Editing a minibinder against an SCP2 domain

The starting design was a 66-residue minibinder with two helices, set against an SCP2 domain-containing protein from Euteleostomi. Every structure and binding effect described here was predicted by computation, not measured.

Target sequence: MNLQMKIKEKNKASRPTKSNPPDGTAVTVVSASDHASANADGLQSDKIFEEISRCVHKTGDQLVSKVNAVFQWDIMDGGKIVAQWTLDLKTGSGEVYRGASRKPANTMFILSEHDFMELALGKIKPQKAFLIGKVKVKGNLLLSHKLETILKEYMKG

Starting binder: MKKKKKKGKSKALRILVFYLAAQFILILIAAAYYENGNREAIEEHWEEFDEEWEELKKAFESLLSQ

The two are predicted to dock like this:
Amino acid sequence: MNLQMKIKEKNKASRPTKSNPPDGTAVTVVSASDHASANADGLQSDKIFEEISRCVHKTGDQLVSKVNAVFQWDIMDGGKIVAQWTLDLKTGSGEVYRGASRKPANTMFILSEHDFMELALGKIKPQKAFLIGKVKVKGNLLLSHKLETILKEYMKG
Amino acid sequence: MKKKKKKGKSKALRILVFYLAAQFILILIAAAYYENGNREAIEEHWEEFDEEWEELKKAFESLLSQ
């Protein structure tokens, strides 16, 4: 049965798709590097992410076990990325850092600095912001079920 | 030098962080229901949280005015 072994080896070599990173993800990263250097004084959103980092530093163990996911925000201005932030609630006791995620992000949020601050100030409802296209969401939407449960627990106190 | 006043601002920022986390979770929920083509489920979930959102929004605005 030597021909059967060659066919099986050929099929094995032709289908190693699980080890291939998706080429599409590498194409979209080009636009981030040109304008990130101008943020020495920072955006108002930067200060908010820095406080998120402090909260994760103190309570991240519990968040990692419950959430087990990586989130990335792309903060836009004039159609260009002006900041990127990553919330890693999958590794260790969690961390927040500026820049694109080092691990594949489970979910990405894309919105302008202006719209980020309108959400923070309560000037626009989050569901409406999504429906009218001010916030774009990419990635794993099934996380919504887990996160809804966690949110309801915190809202009850 | 005394640094007591900075502790009060840190508490307000943590409440802001929770408020934003809740908002982005609701954005993800809306995206999930929109992908399923279930616009009525989006509205039902929003009504369920509406009273809690108004209370959270009031608390946040009260902290900012301090």

The binder's first helix lay along a largely hydrophobic surface. Its Leu20 met target Phe116, Leu119 and Ala120, its Phe24 reached target Trp73, Phe109 and Leu111, and its Gln23 hydrogen-bonded to the backbone of target Leu119. The second helix made sparser contacts. Each trial edited the best binder so far, called the parent, and was compared with it.

Trial 1. p.Leu13Phe/p.Arg14Gln was predicted to be neutral. In the first helix, Phe13 rested against target Glu51 as leucine had. Gln14 removed a positive charge near target Lys58 but found no steady partner. Neither edit was kept.

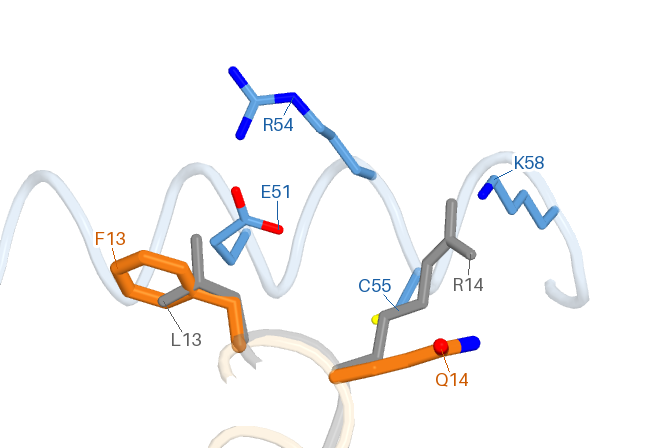
p.Leu13Phe/p.Arg14Gln near target Glu51, Arg54, Cys55 and Lys58, with old side chains gray, new ones orange and target residues blue. Dashes in these pictures mark polar contacts in a single prediction; some don't hold up in repeat predictions, and the text doesn't count them.

Trial 2. p.Ser10Ala/p.Tyr34Thr scored level with the parent, which stayed. Ala10 only grazed target Lys58, where serine had no steady contact. Thr34 preserved the tyrosine's contact with target Phe130, suggesting that an aromatic ring was not essential there.

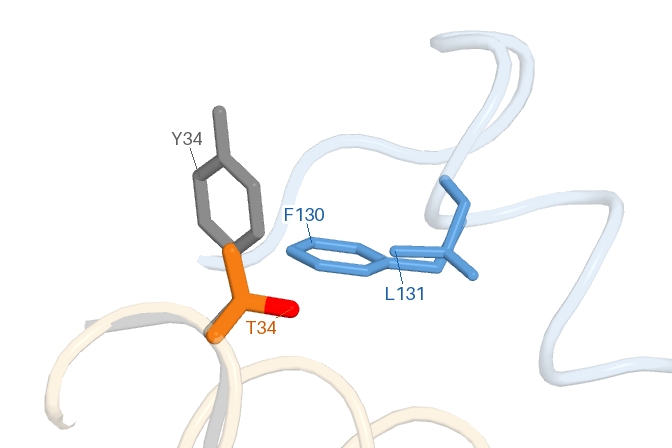
p.Tyr34Thr beside target Phe130 and Leu131.

Trial 3. p.Ser10Ala/p.Lys57Phe left predicted binding about the same and was not adopted. Position 10 had no steady partner either way. In the second helix, Phe57 traded the lysine's hydrogen bond to the backbone of target Gly122 for nonpolar contact with target Leu121 and Gly122, perhaps an even exchange.

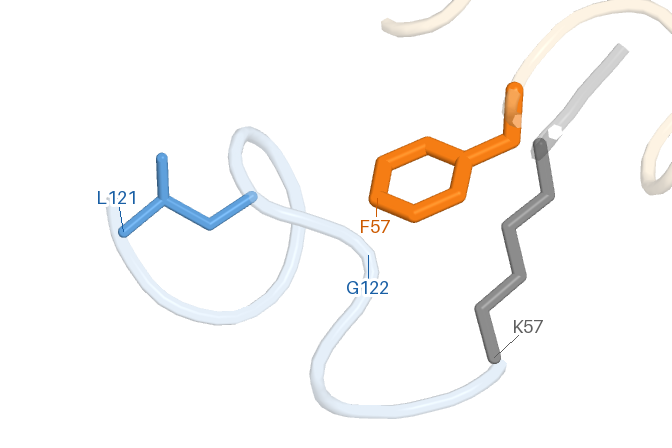
p.Lys57Phe beside target Leu121 and Gly122.

Trial 4. p.Trp53Tyr/p.Lys57Tyr ranked alongside the parent and was set aside. Trp53 had only brushed target Met155, and neither tyrosine made steady contact. The hydrogen bond to target Gly122 disappeared, so it apparently mattered little, unless the edits offset each other.

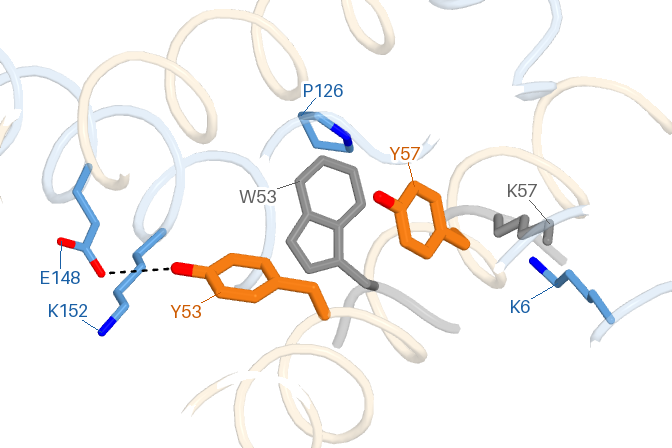
p.Trp53Tyr/p.Lys57Tyr, with the old binder overlaid on the new pose, and target Lys6, Pro126, Glu148 and Lys152.

Trial 5. p.Glu43Leu was predicted to be neutral. Neither side chain at this second-helix position engaged the target, which probably explains the indifference. Binder Ile27 and Ala30 gained contact with target Phe130, but the parent stood.

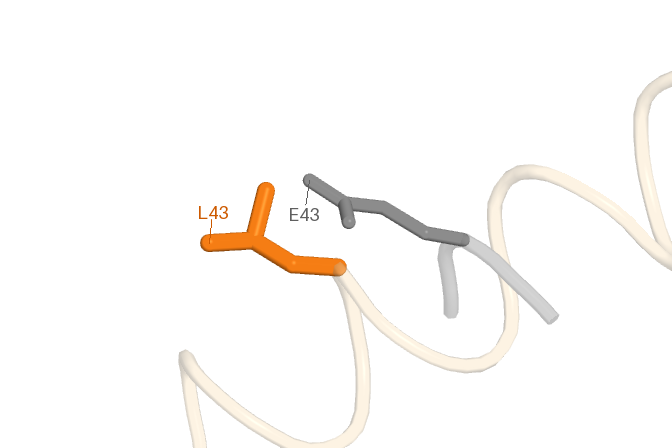
p.Glu43Leu, with no target residue close enough to be drawn.

Trial 6. p.Leu20Ala/p.Leu26Lys was predicted to impair binding and was dropped. Leu20 had nestled against target Phe116, Leu119 and Ala120, and Leu26 against target Pro126 and Leu151. The variant could not be placed reliably, so its contacts are unknown. Shrinking one leucine and charging the other plausibly undermined the hydrophobic face.

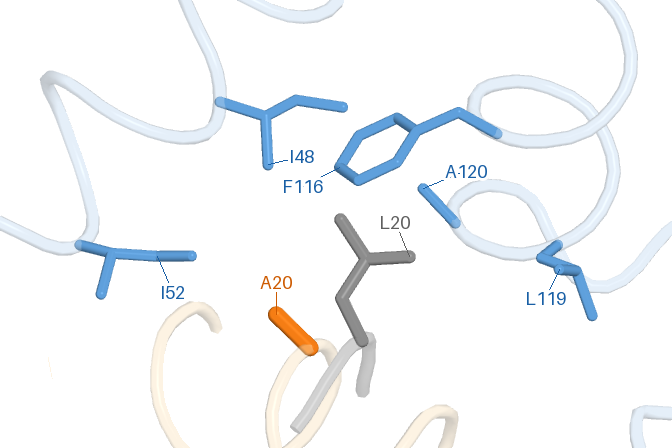
p.Leu20Ala with target Ile48, Ile52, Phe116, Leu119 and Ala120.

Trial 7. p.Ile29Glu/p.Ala32Glu scored above the parent and replaced it. Ile29 had leaned on target Glu148, whereas Glu29 had no steady partner. Ala32 had scarcely reached target Leu141 and Ser144, while the longer Glu32 lay against target Leu142. Elsewhere, binder Leu28 gained target Phe109 and lost Leu143, and binder His45 lost its hydrogen bond to target Glu148. Longer reach or altered seating may have helped, but neither edit can be credited alone.

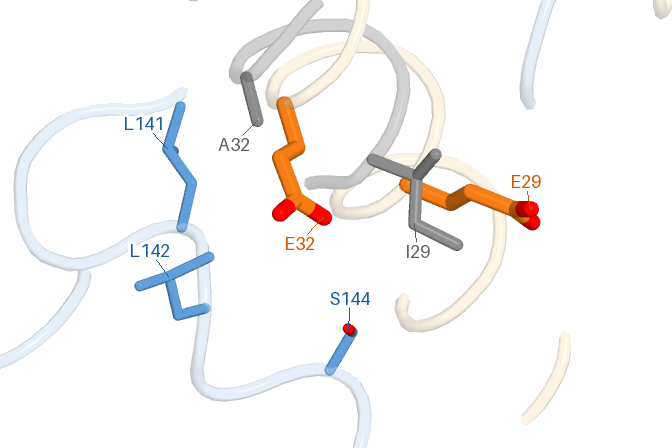
p.Ile29Glu/p.Ala32Glu, with the old binder overlaid on the new pose, and target Leu141, Leu142 and Ser144.

Trial 8. With p.Phe18Lys/p.Ile25Gly, predicted binding was weaker, and the parent remained. Lys18 kept the phenylalanine's contacts with target Leu151 and Met155 but lost Tyr154. Ile25 had covered target Leu147, Glu148 and Leu151, whereas glycine only skimmed target Ser144 and Leu147. The pose shifted, probably because nonpolar bulk facing this target helix had been removed.

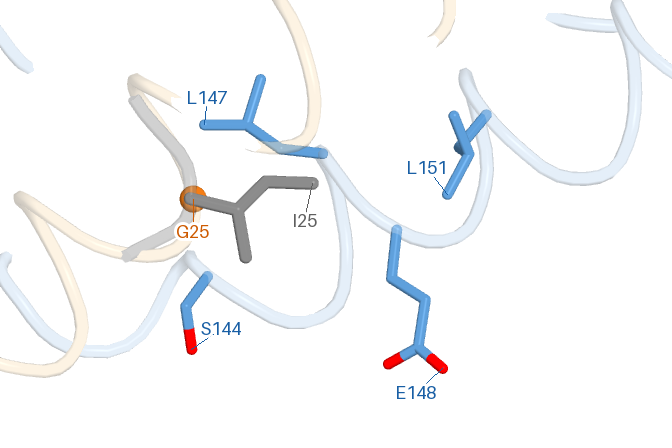
p.Ile25Gly facing target Ser144, Leu147, Glu148 and Leu151.

Trial 9. p.Phe18Arg/p.Ala30Leu ranked lower and was discarded. Arg18 held target Tyr154 but gave up Leu151 and Met155. Leu30 met target Gln127 and Phe130 as alanine had, while binder Leu26 lost target Pro126 and Gln127. A charge at position 18 may suit this greasy patch poorly, although crowding by Leu30 could also have contributed.

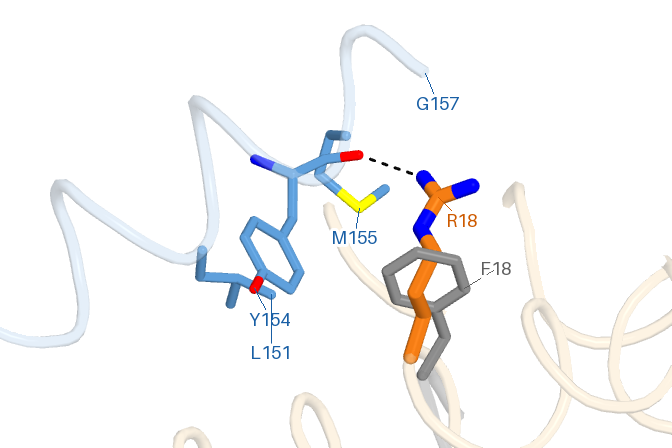
p.Phe18Arg near target Leu151, Tyr154, Met155 and Gly157.

Trial 10. p.Trp53Tyr was predicted to be beneficial and was carried forward. In this parent, Trp53 lay against target Gly122, Lys125 and Pro126, and tyrosine retained Lys125 and Pro126. Binder Leu28 swapped target Phe109 for Leu143, and binder Glu32 gained target Leu141. The smaller ring may have fitted this loop edge more comfortably. In trial 4 the same edit had a different parent and a companion edit, and it made no steady contact.

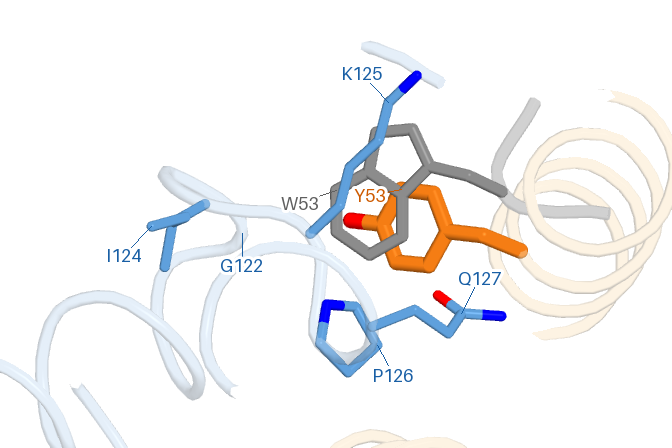
p.Trp53Tyr beside target Gly122, Ile124, Lys125, Pro126 and Gln127.

Trial 11. p.Ala22Gly strengthened predicted binding, giving a new parent. The alanine's methyl group had pressed on target Leu151, which glycine hardly reached. Glycine also tends to destabilize helices, and the contacts do not explain the gain.

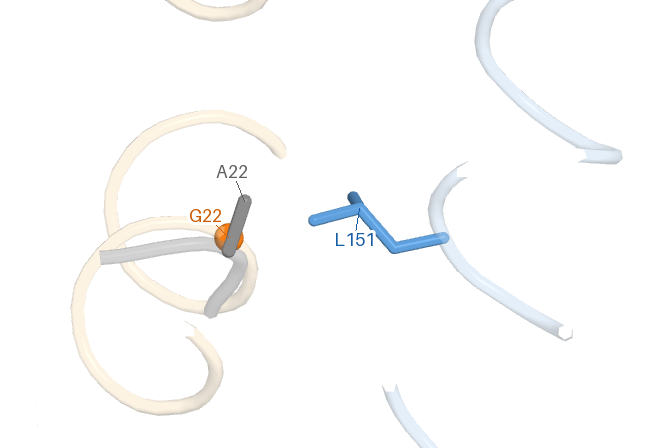
p.Ala22Gly opposite target Leu151.

Trial 12. p.Ile27Val scored below the parent and was not kept. Valine touched the same target residues as isoleucine: Phe109, Pro126 and Val135. Being one carbon smaller, it presumably filled this hydrophobic recess less well. Binder Leu20 also lost target Ile48, while binder Phe24 gained target Leu119.

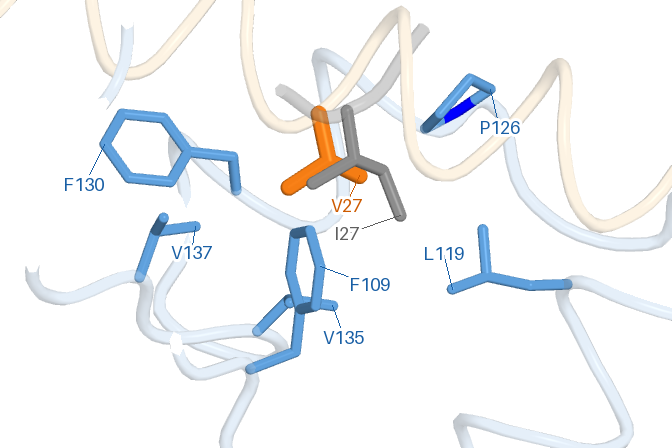
p.Ile27Val among target Phe109, Leu119, Pro126, Phe130, Val135 and Val137.

Trial 13. p.Ser10Asn/p.Ile27Val was predicted to be deleterious, leaving the parent in place. Ser10 had just brushed target Glu51, and Asn10 formed a hydrogen bond to target Lys58. Val27 again kept its neighbours, but binder Leu16 lost target Ile48 and Ala120. Given trial 12, valine was the likely liability, and the peripheral hydrogen bond did not make up for it.

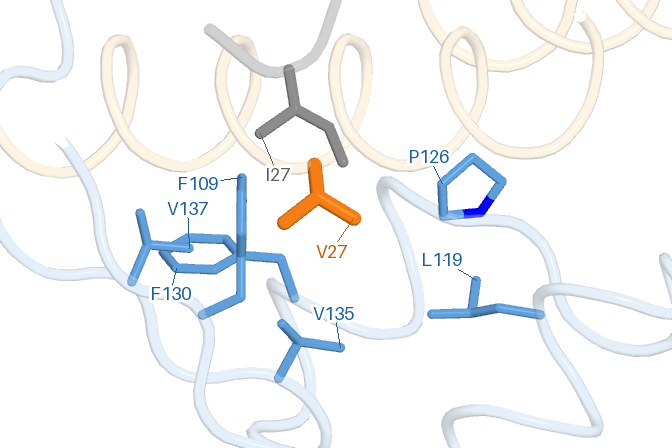
p.Ile27Val with target Phe109, Leu119, Pro126, Phe130, Val135 and Val137.

Trial 14. p.Phe24Ile/p.Glu29Lys ranked far lower and was rejected. Lys29 turned a like-charge pairing with target Glu148 into a salt bridge. Ile24 kept target Trp73 and Phe109 and reached Leu147, but lost the phenylalanine's contacts with Leu111 and Phe116. Binder Leu20 also came away from target Phe116 and Leu119. Losing the ring from this aromatic pocket seems the likelier cause, though the edits were not tested separately.

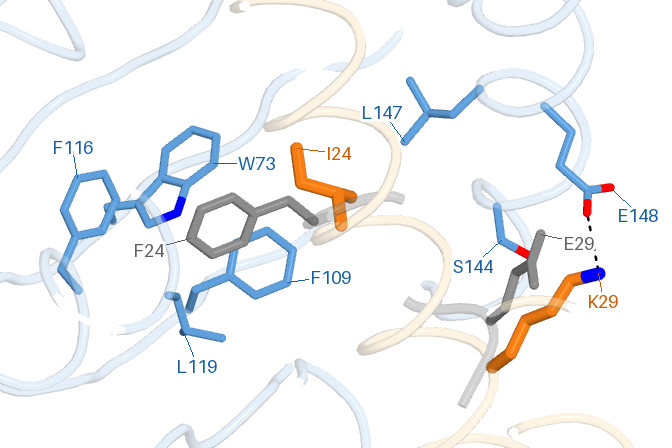
p.Phe24Ile/p.Glu29Lys with target Trp73, Phe109, Phe116, Leu119, Leu147 and Glu148.

Trial 15. p.Leu28Met/p.Glu43Leu was predicted to improve binding, and both edits were retained. The longer, flexible Met28 kept the leucine's contacts with target Leu141, Leu143 and Ser144 and added Phe109, which binder Ile27 relinquished. Leu43 now met target Leu131, a contact made neither by glutamate nor by the leucine in trial 5. Either added hydrophobic contact could have contributed.

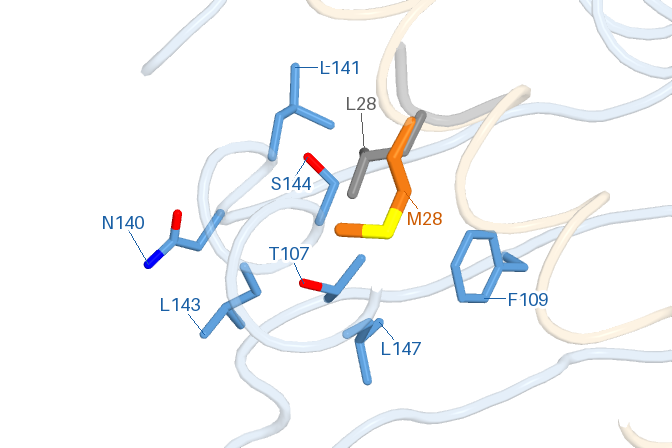
p.Leu28Met, with the old binder overlaid on the new pose, and target Thr107, Phe109, Leu141, Leu143, Ser144 and Leu147.

Trial 16. p.Glu32Ala/p.Leu43Glu made predicted binding far weaker, so the parent was kept. Both edits restored starting residues. Ala32 still touched target Leu141 but lost the glutamate's contact with target Ile7, and Glu43 let go of target Leu131. These outlying contacts appeared to matter, though their separate shares are unknown.

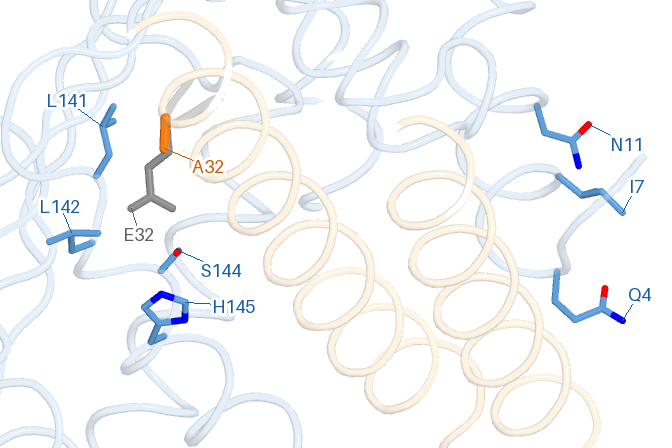
p.Glu32Ala near target Gln4, Ile7, Leu141, Leu142 and His145.

The best design came from trial 15 and carried p.Ala22Gly/p.Leu28Met/p.Ile29Glu/p.Ala32Glu/p.Glu43Leu/p.Trp53Tyr. It ranked far higher than the start, with a confidently predicted interface.

Final binder: MKKKKKKGKSKALRILVFYLAGQFILIMEAAEYYENGNREAILEHWEEFDEEYEELKKAFESLLSQ

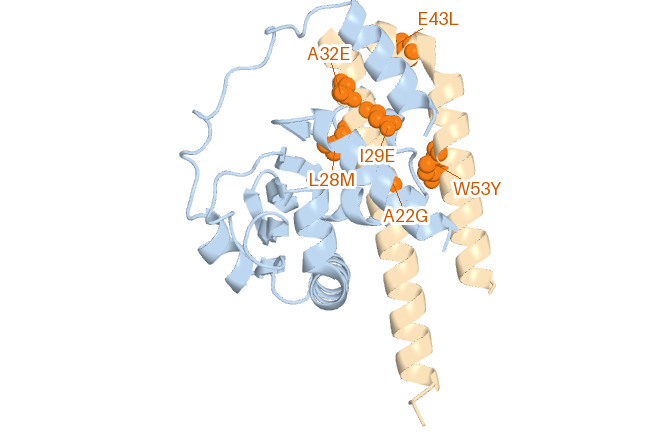
The final complex, with the target pale blue, the binder pale orange and side chains that differ from the start as orange spheres.

For this target, the predictions favor a helix with a well-filled hydrophobic face. Binder Phe24 suits the pocket at target Trp73, Phe109 and Phe116, flanked by binder Leu20 and Leu26, while binder Phe18 and Ile25 cover the helix bearing target Leu151. That evidence came from paired edits. Single edits favored isoleucine over valine at binder position 27, glycine over alanine at 22 and, in the later pose, tyrosine over tryptophan at 53.

Around this core, the predictions favor a combination of binder Met28 reaching target Phe109, binder Leu43 against target Leu131, and binder glutamates at 29 and 32, which finally met target Gln4 and Ile7, respectively. Binder positions 10, 13, 14, 34 and 57 appeared tolerant in the settings tried. The edits to avoid are those that shrink the core's large side chains or put charges in their place, since neither a new hydrogen bond nor a new salt bridge rescued a design with a smaller core residue.